Tuning a minibinder against a heme oxygenase

The target is a biliverdin-producing heme oxygenase from Sphingosinicellaceae: MTETALGAFSTVAMNPSLRHELRVATADVHARLHLHAGLAAVAAERIDVSGYRQLLLRLYGFYLPFENAAGLEPVRSGWLATDLTALATPESRLATAALCATLPRLDSPQAVLGAMYVVEGSALGGRGLARQLNCILGDATLSGRRFFASDGVDTGRAWRAFVDRIDRVANRDRKIVIDAAIETFCCFETWMDGWEAAGNA

The starting binder has 77 residues: DEEVRREARELIRGRREGSLPFYIQYFMDYDDAMIRRVFRFLLRRDRRLAREVLDYLKDIFKDDPLFEEFEREYRRS

Predicted complex (target, then binder):
């Protein structure tokens, strides 16, 4: 095999799927999010009701403007509002919740697709976190945990369908998708850093 | 191979640290062939964790042919 032929073969062999590239590109910020104090407290079954309400308010403050800016149905912000109501959160607190102003760029279908990689992927982990909330919510209902449970959604089928869309992205659009996923993770991380376990209510 | 071993070690670490859901999220970024290889490796090295991972995957992916295949392999091993 000549050097030129080997180089061409190597280039082809080093062209991984977009899904693999997304995984590699977002690994660091994803690992840092494992360390977020509120999410870690849920995972470890150490969050209390007050901290959990503050966590949901923080999440609501991201997903409401995010879904609106992305032109998406308000599914996740709707779940969060329902959960907050189930936790007896005053309507005035919901109406005055801090909202994320620093969103990823969502100015193309490819950018929205990249942002949705973050959102759809998080649903896979969220179902495990929903179970961890038994310590404060009991195990009888989904009341208060619809967001983490992705209530009414076949999460596995949604993920498989989404991955099929990712795998069909044209090569020229891959960078836009990857950059949007990274930006979405980073915007979300920065916003979530403002969460406080014991807020002023 | 090395990638299979690395991913299996990450799942073991996730269980020990109480963060298994986060590691399973990234495990599903692989294609089915790689997922199968990691599960089979895990099944031989840590059968209890293989059961936990499979239970989690079957809860999310109801009636998924791949995880029904894993269930049959689990019962045979």
């Amino acid at each position: 095999m000549t050097e030129t032929a080997l180089g061409a073969f190597s280039t082809v062999a080093m062209n991984p799927s977009l899904r693999h590239e997304l995984r590699v590109a977002t690994a660091d910020v994803h690992a840092r999010l494992h360390l977020h104090a509120g999410l870690a407290a849920v995972a470890a079954e150490r969050i209390d009701v007050s901290g959990y309400r503050q966590l949901l308010l923080r999440l609501y403050g991201f997903y409401l403007p995010f879904e609106n800016a992305a032109g998406l149905e308000p599914v996740r912000s709707g779940w969060l509002a329902t959960d907050l109501t189930a936790l007896a959160t005053p309507e005035s607190r919901l109406a005055t919740a801090a909202l994320c102003a620093t969103l990823p760029r969502l100015d193309s279908p490819q950018a929205v697709l990249g942002a949705m990689y973050v959102v759809e992927g998080s649903a896979l982990g969220g179902r495990g976190l929903a179970r961890q909330l038994n310590c404060i919510l009991g195990d009888a209902t989904l009341s208060g945990r619809r967001f983490f449970a992705s209530d009414g959604v076949d999460t596995g089928r949604a993920w498989r369908a989404f991955v099929d869309r990712i795998d069909r992205v044209a090569n020229r659009d891959r960078k836009i998708v990857i950059d949007a996923a990274i930006e979405t993770f980073c915007c979300f991380e920065t916003w979530m850093d403002g969460w406080e376990a014991a807020g002023n209510a | 191979d090395e990638e299979v071993r690395r991913e299996a070690r990450e799942l073991i670490r996730g269980r020990r640290e109480g963060s298994l859901p986060f590691y399973i999220q990234y495990f599903m970024d692989y294609d089915d062939a790689m997922i199968r290889r990691v599960f089979r490796f895990l099944l031989r090295r840590d059968r209890r964790l293989a059961r936990e991972v499979l239970d989690y995957l079957k809860d999310i992916f109801k009636d998924d042919p791949l995880f029904e295949e894993f269930e049959r392999e689990y019962r045979r091993s």

The site is mostly helical. The target offers arginines (R19, R23, R127, R160), histidines (H30, H34), a glycine-rich stretch around L124, and the rings of Y117 and W159. The binder meets it mainly with helices 2 and 4 and adjoining loops.

Structures and outcomes here are all computed, not measured. Each candidate is compared with the parent, the best design so far. Mutated positions are always the binder's.

1. Do R to W at position 6 and F to L at position 22 improve or worsen predicted binding? They worsen it. In helix 1, R6 has no stable contact and W6 only grazes target R23. In helix 2, L22 keeps the phenylalanine's contacts with target H34 and L129. A smaller side chain may fill that space less well, but either mutation could be responsible.

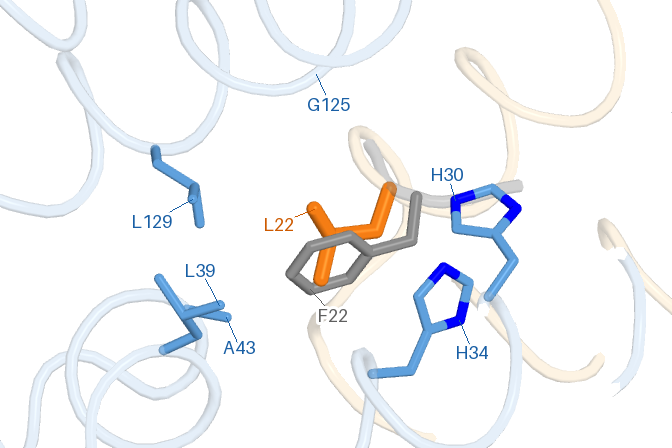
F to L at position 22 near target H34 and L129, with the old side chain gray, the new one orange and target residues blue. Only one of the repeated predictions is pictured each time, with dashes for its possible hydrogen bonds; a bond that most other predictions lack is treated as absent in the text.

2. After Y to E at position 30 and F to L at position 61, is the binder predicted to attach better? No, far less well. In the parent's loops, Y30 hydrogen-bonds to target R23 and F61 nestles against target L124, G156, W159 and R160. The candidate cannot be placed reliably, so its contacts are unknown. Losing either ring could plausibly remove an anchor.

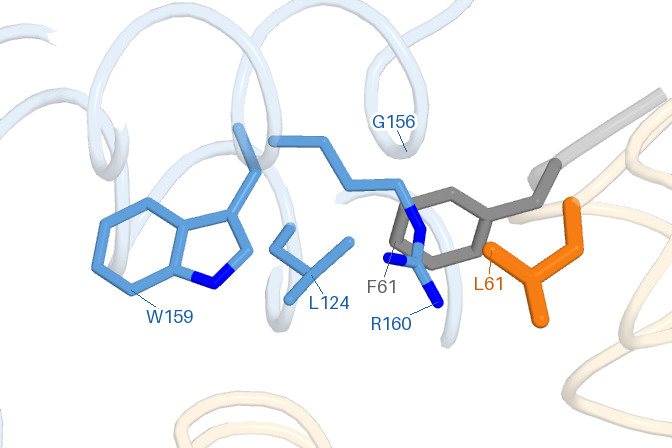
F to L at position 61, with target L124, G156, W159 and R160.

3. Should we expect P to Y at position 21 and I to W at position 60 to boost binding? No, expect a steep decline. In helix 2, P21 lies against target G125 and G128, whereas Y21 meets G125 and L129. In helix 4, W60 keeps the isoleucine's contacts except target T155. Binder F22, Q25 and F61 also lose packing, suggesting that added bulk pushes the surfaces apart.

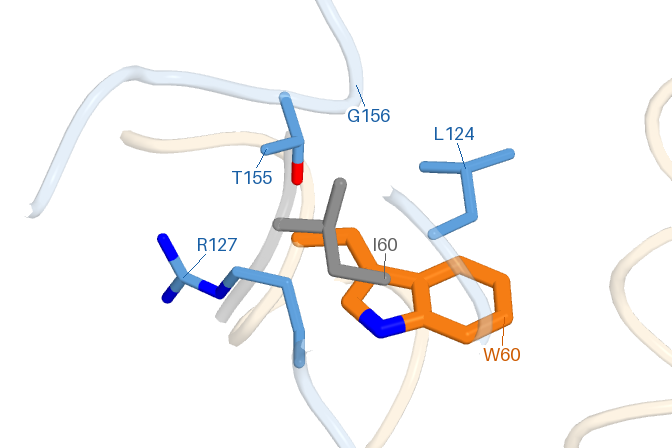
I to W at position 60, with target L124, R127, T155 and G156.

4. Imagine a candidate with F to A at position 41 and K to L at position 58. How would its affinity compare? It is predicted to be higher, and this becomes the parent. Neither position, in helices 3 and 4 respectively, touches the target consistently before or after, so contacts do not explain the gain.

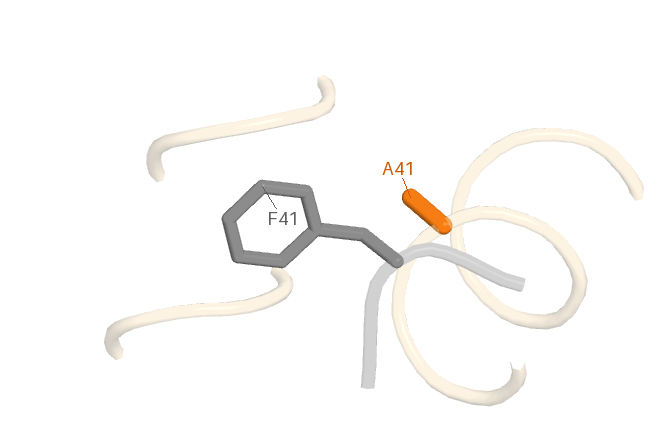
F to A at position 41, with no target residue close enough to draw.

5. What do F to Q at position 22 and D to A at position 59 do to binding strength? It is predicted to decrease. Polar Q22 keeps target H34 but loses the hydrophobic L129. In helix 4, A59 cannot form the aspartate's salt bridge with target R127. Either loss could matter.

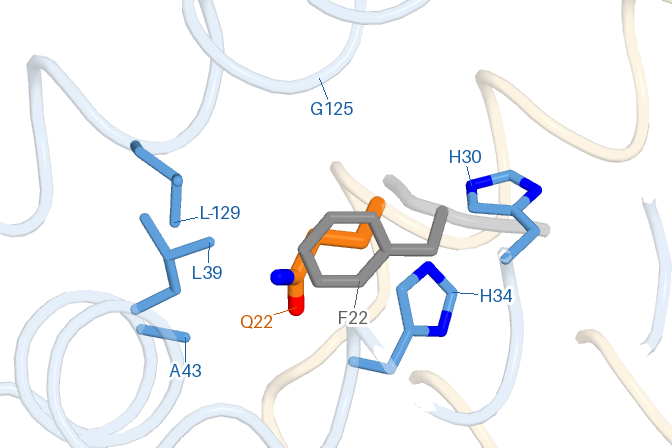
F to Q at position 22, with target H34 and L129 among its neighbours.

6. Is a candidate with E to R at position 7 and Y to N at position 30 better, worse or tied? Much worse, by prediction. In helix 1, a salt bridge to target R23 gives way to two positive charges side by side. Y30 rests on that arginine and bonds through its backbone to target R19, while N30 only brushes them. Repulsion and lost packing probably combine.

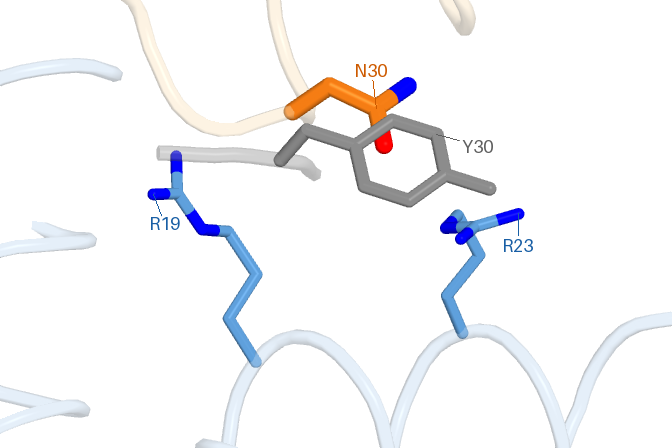
Y to N at position 30, with target R19 and R23.

7. Do Q to E at position 25 and D to Q at position 29 improve or worsen predicted binding? They improve it, and both helix 2 mutations carry forward. Q25 hydrogen-bonds to target H30 and the G121 backbone. E25 instead bonds to H30 and H34, trading L124 contact for S122 and G125; a carboxylate suits histidine donors. Q29 keeps the hydrogen bond to target Y117 and, being longer, reaches W159. Binder E3 also pairs with target R23, and binder F22 gains target L39 and A43. The mutations' separate shares are unknown.

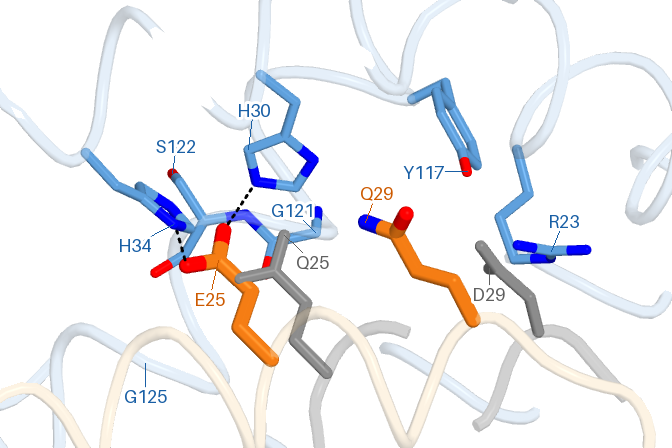
Q to E at position 25 and D to Q at position 29, with target H30, H34 and Y117 among their neighbours.

8. After Y to F at position 26 and F to L at position 67, is the binder predicted to attach better? No, far less well. In helix 2, Y26 touches target H30, A31 and H34 and bonds to the A31 backbone. F26 lacks that bond and shifts toward target R23 and A27. In helix 5, L67 loses a faint contact with target R160. Either the shifted ring or altered packing within the binder might be the cause.

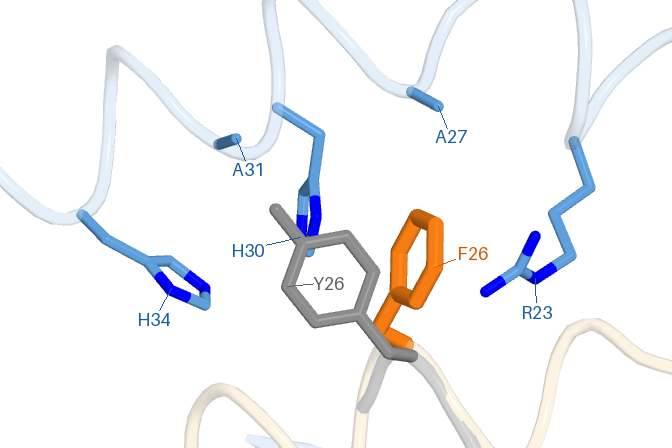
Y to F at position 26, with target R23, A27, H30, A31 and H34.

9. Should we expect E to D at position 25 and D to L at position 64 to boost binding? No, expect a large drop. The shorter D25 still bonds to target H30 but no longer reaches H34. In the loop after helix 4, L64 gives up the salt bridge with target R160. Reach and charge may both matter.

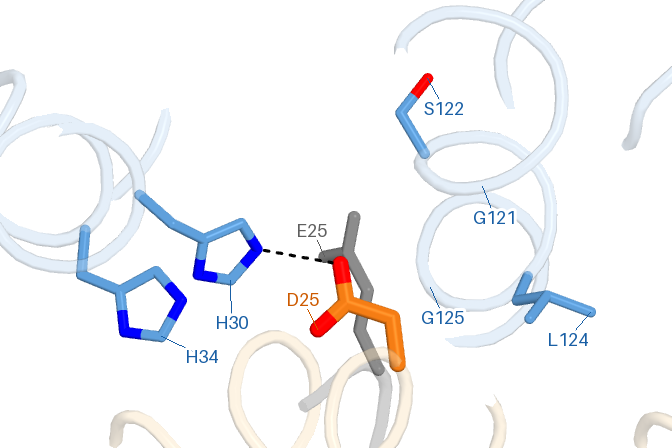
E to D at position 25, with target H30 and H34 among its neighbours.

10. Imagine a candidate with D to F at position 32 and Y to L at position 56. How would its affinity compare? It is predicted to be much lower. In helix 3, F32 leans on target R160 but cannot replace the salt bridge. In helix 4, Y56 hydrogen-bonds to the target backbone at L124, G125 and G128, which small glycines leave accessible; L56 merely skims G128. Both mutations remove polar contacts, so the cause is unresolved.

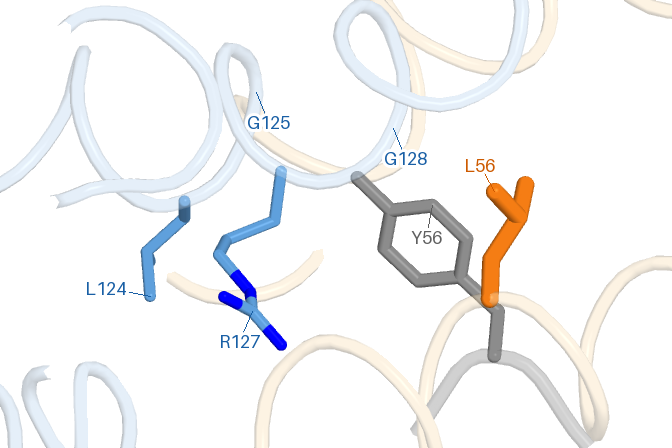
Y to L at position 56, with target L124, G125, R127 and G128.

11. What do M to L at position 28 and D to N at position 64 do to binding strength? It is predicted to fall sharply. In helix 2, L28 touches target L124 as the methionine does. N64 resembles aspartate in shape but is uncharged, and the salt bridge to target R160 disappears. Together with candidate 9, this points toward that charge without isolating it.

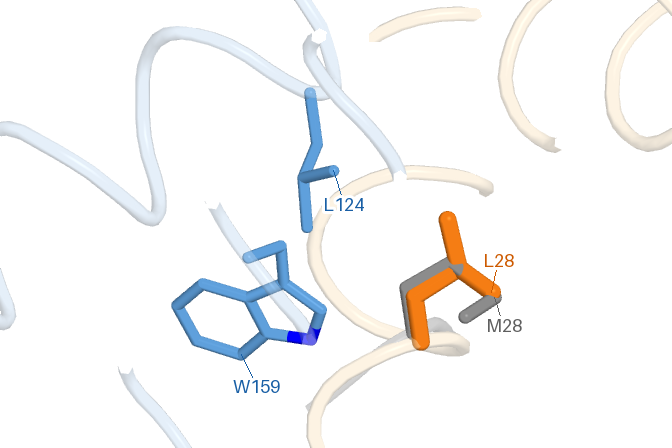
M to L at position 28, with target L124 and W159.

12. Is a candidate with Y to M at position 26 and Y to N at position 56 better, worse or tied? It is a predicted tie, and the parent stays. M26 loses the bond to target A31 but spreads across target R23, A27, H30, A31 and H34, bonding to R23 through its backbone. N56 exchanges the tyrosine's bonds to the target backbone for one with R131. The new contacts may compensate; neither tyrosine appears indispensable.

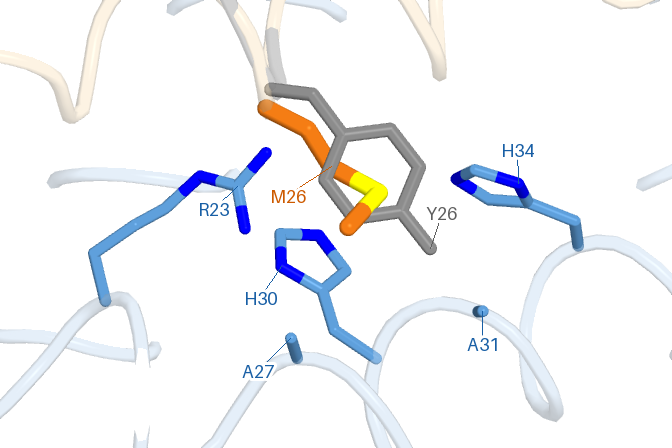
Y to M at position 26, with target R23, A27, H30, A31 and H34.

13. Do F to Y at position 22 and F to R at position 67 improve or worsen predicted binding? They worsen it greatly. Y22 keeps the ring's contacts and adds a hydrogen bond to the target's L39 backbone, while R67 loses the light touch on target R160. These changes hardly explain so large a drop. As in candidate 8, replacing F67 might disturb the binder's own fold.

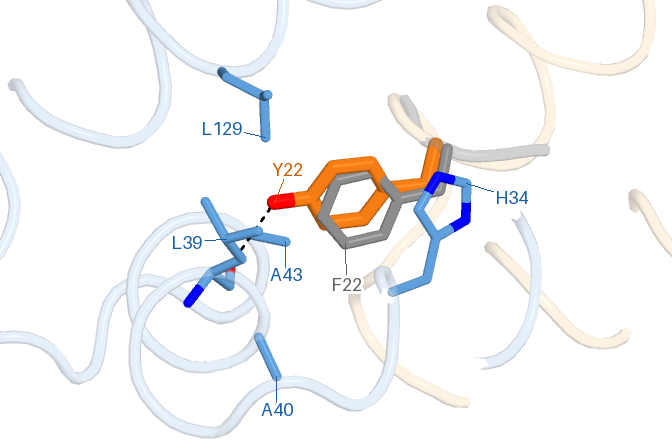
F to Y at position 22, with target H34, L39, A43 and L129.

14. After M to T at position 28 and D to Y at position 32, is the binder predicted to attach better? No, far less well. Short T28 scarcely reaches target L124, where the methionine sits closely, and Y32 loses the salt bridge to target R160 without finding another partner. As in candidate 10, the missing charge is a suspect, though lost packing may contribute.

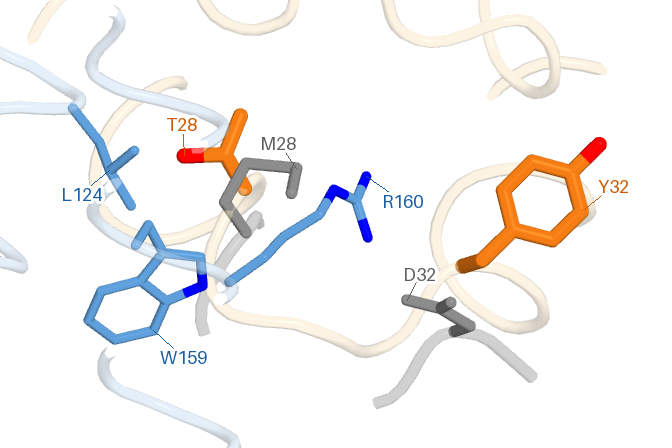
M to T at position 28 and D to Y at position 32, with target L124, W159 and R160.

15. Should we expect E to R at position 10 and G to R at position 18 to boost binding? Yes, a boost is predicted, and both carry forward. Position 10, in helix 1, has no lasting contact either way. Loop residue G18 only grazes target A43 and A44, but the long R18 lies against A44, bonds to its backbone and forms a salt bridge with target E45. That is the likelier source of the gain, though it is not tested alone.

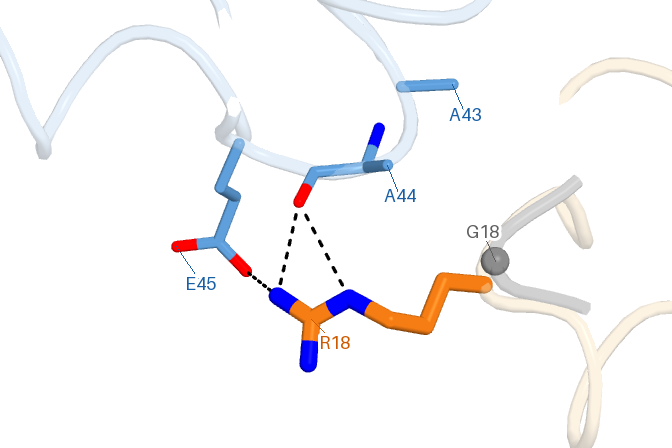
G to R at position 18, with target A43, A44 and E45.

The best design combines the mutations of candidates 4, 7 and 15, and is predicted to bind far better than the start, with a confidently modelled interface: DEEVRREARRLIRGRRERSLPFYIEYFMQYDDAMIRRVFRALLRRDRRLAREVLDYLLDIFKDDPLFEEFEREYRRS

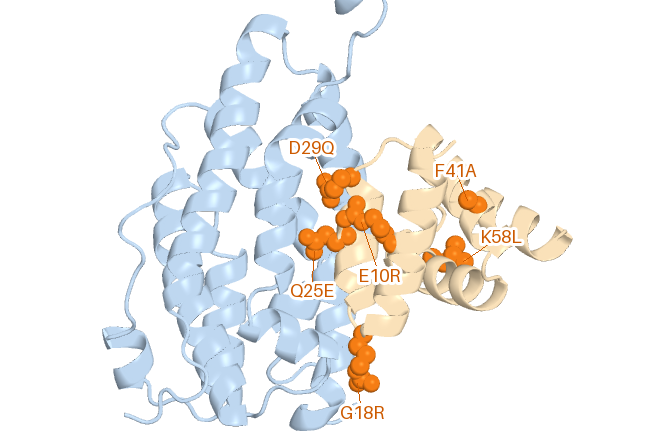
The final complex, with the target pale blue, the binder pale orange and side chains that differ from the start as orange spheres.

So what does this target want? With mutations tested only in pairs, each preference is an inference. The predictions favor matched charges: binder D32 and D64 at target R160, binder D59 at target R127, and binder R18 at target E45. They favor long polar side chains in helix 2, with E25 reaching the target's histidines and Q29 reaching its Y117 and W159.

They also favor keeping the binder's packing: F22 against target L39 and L129, Y30 against target R23, and M28, I60 and F61 around target L124. Binder positions 26 and 56 accept tyrosines or the methionine and asparagine pair. The predictions argue against extra bulk at binder positions 21 and 60, positive charge facing target R23, removing the acids beside target R160, and replacing binder F67, however little it touches the target.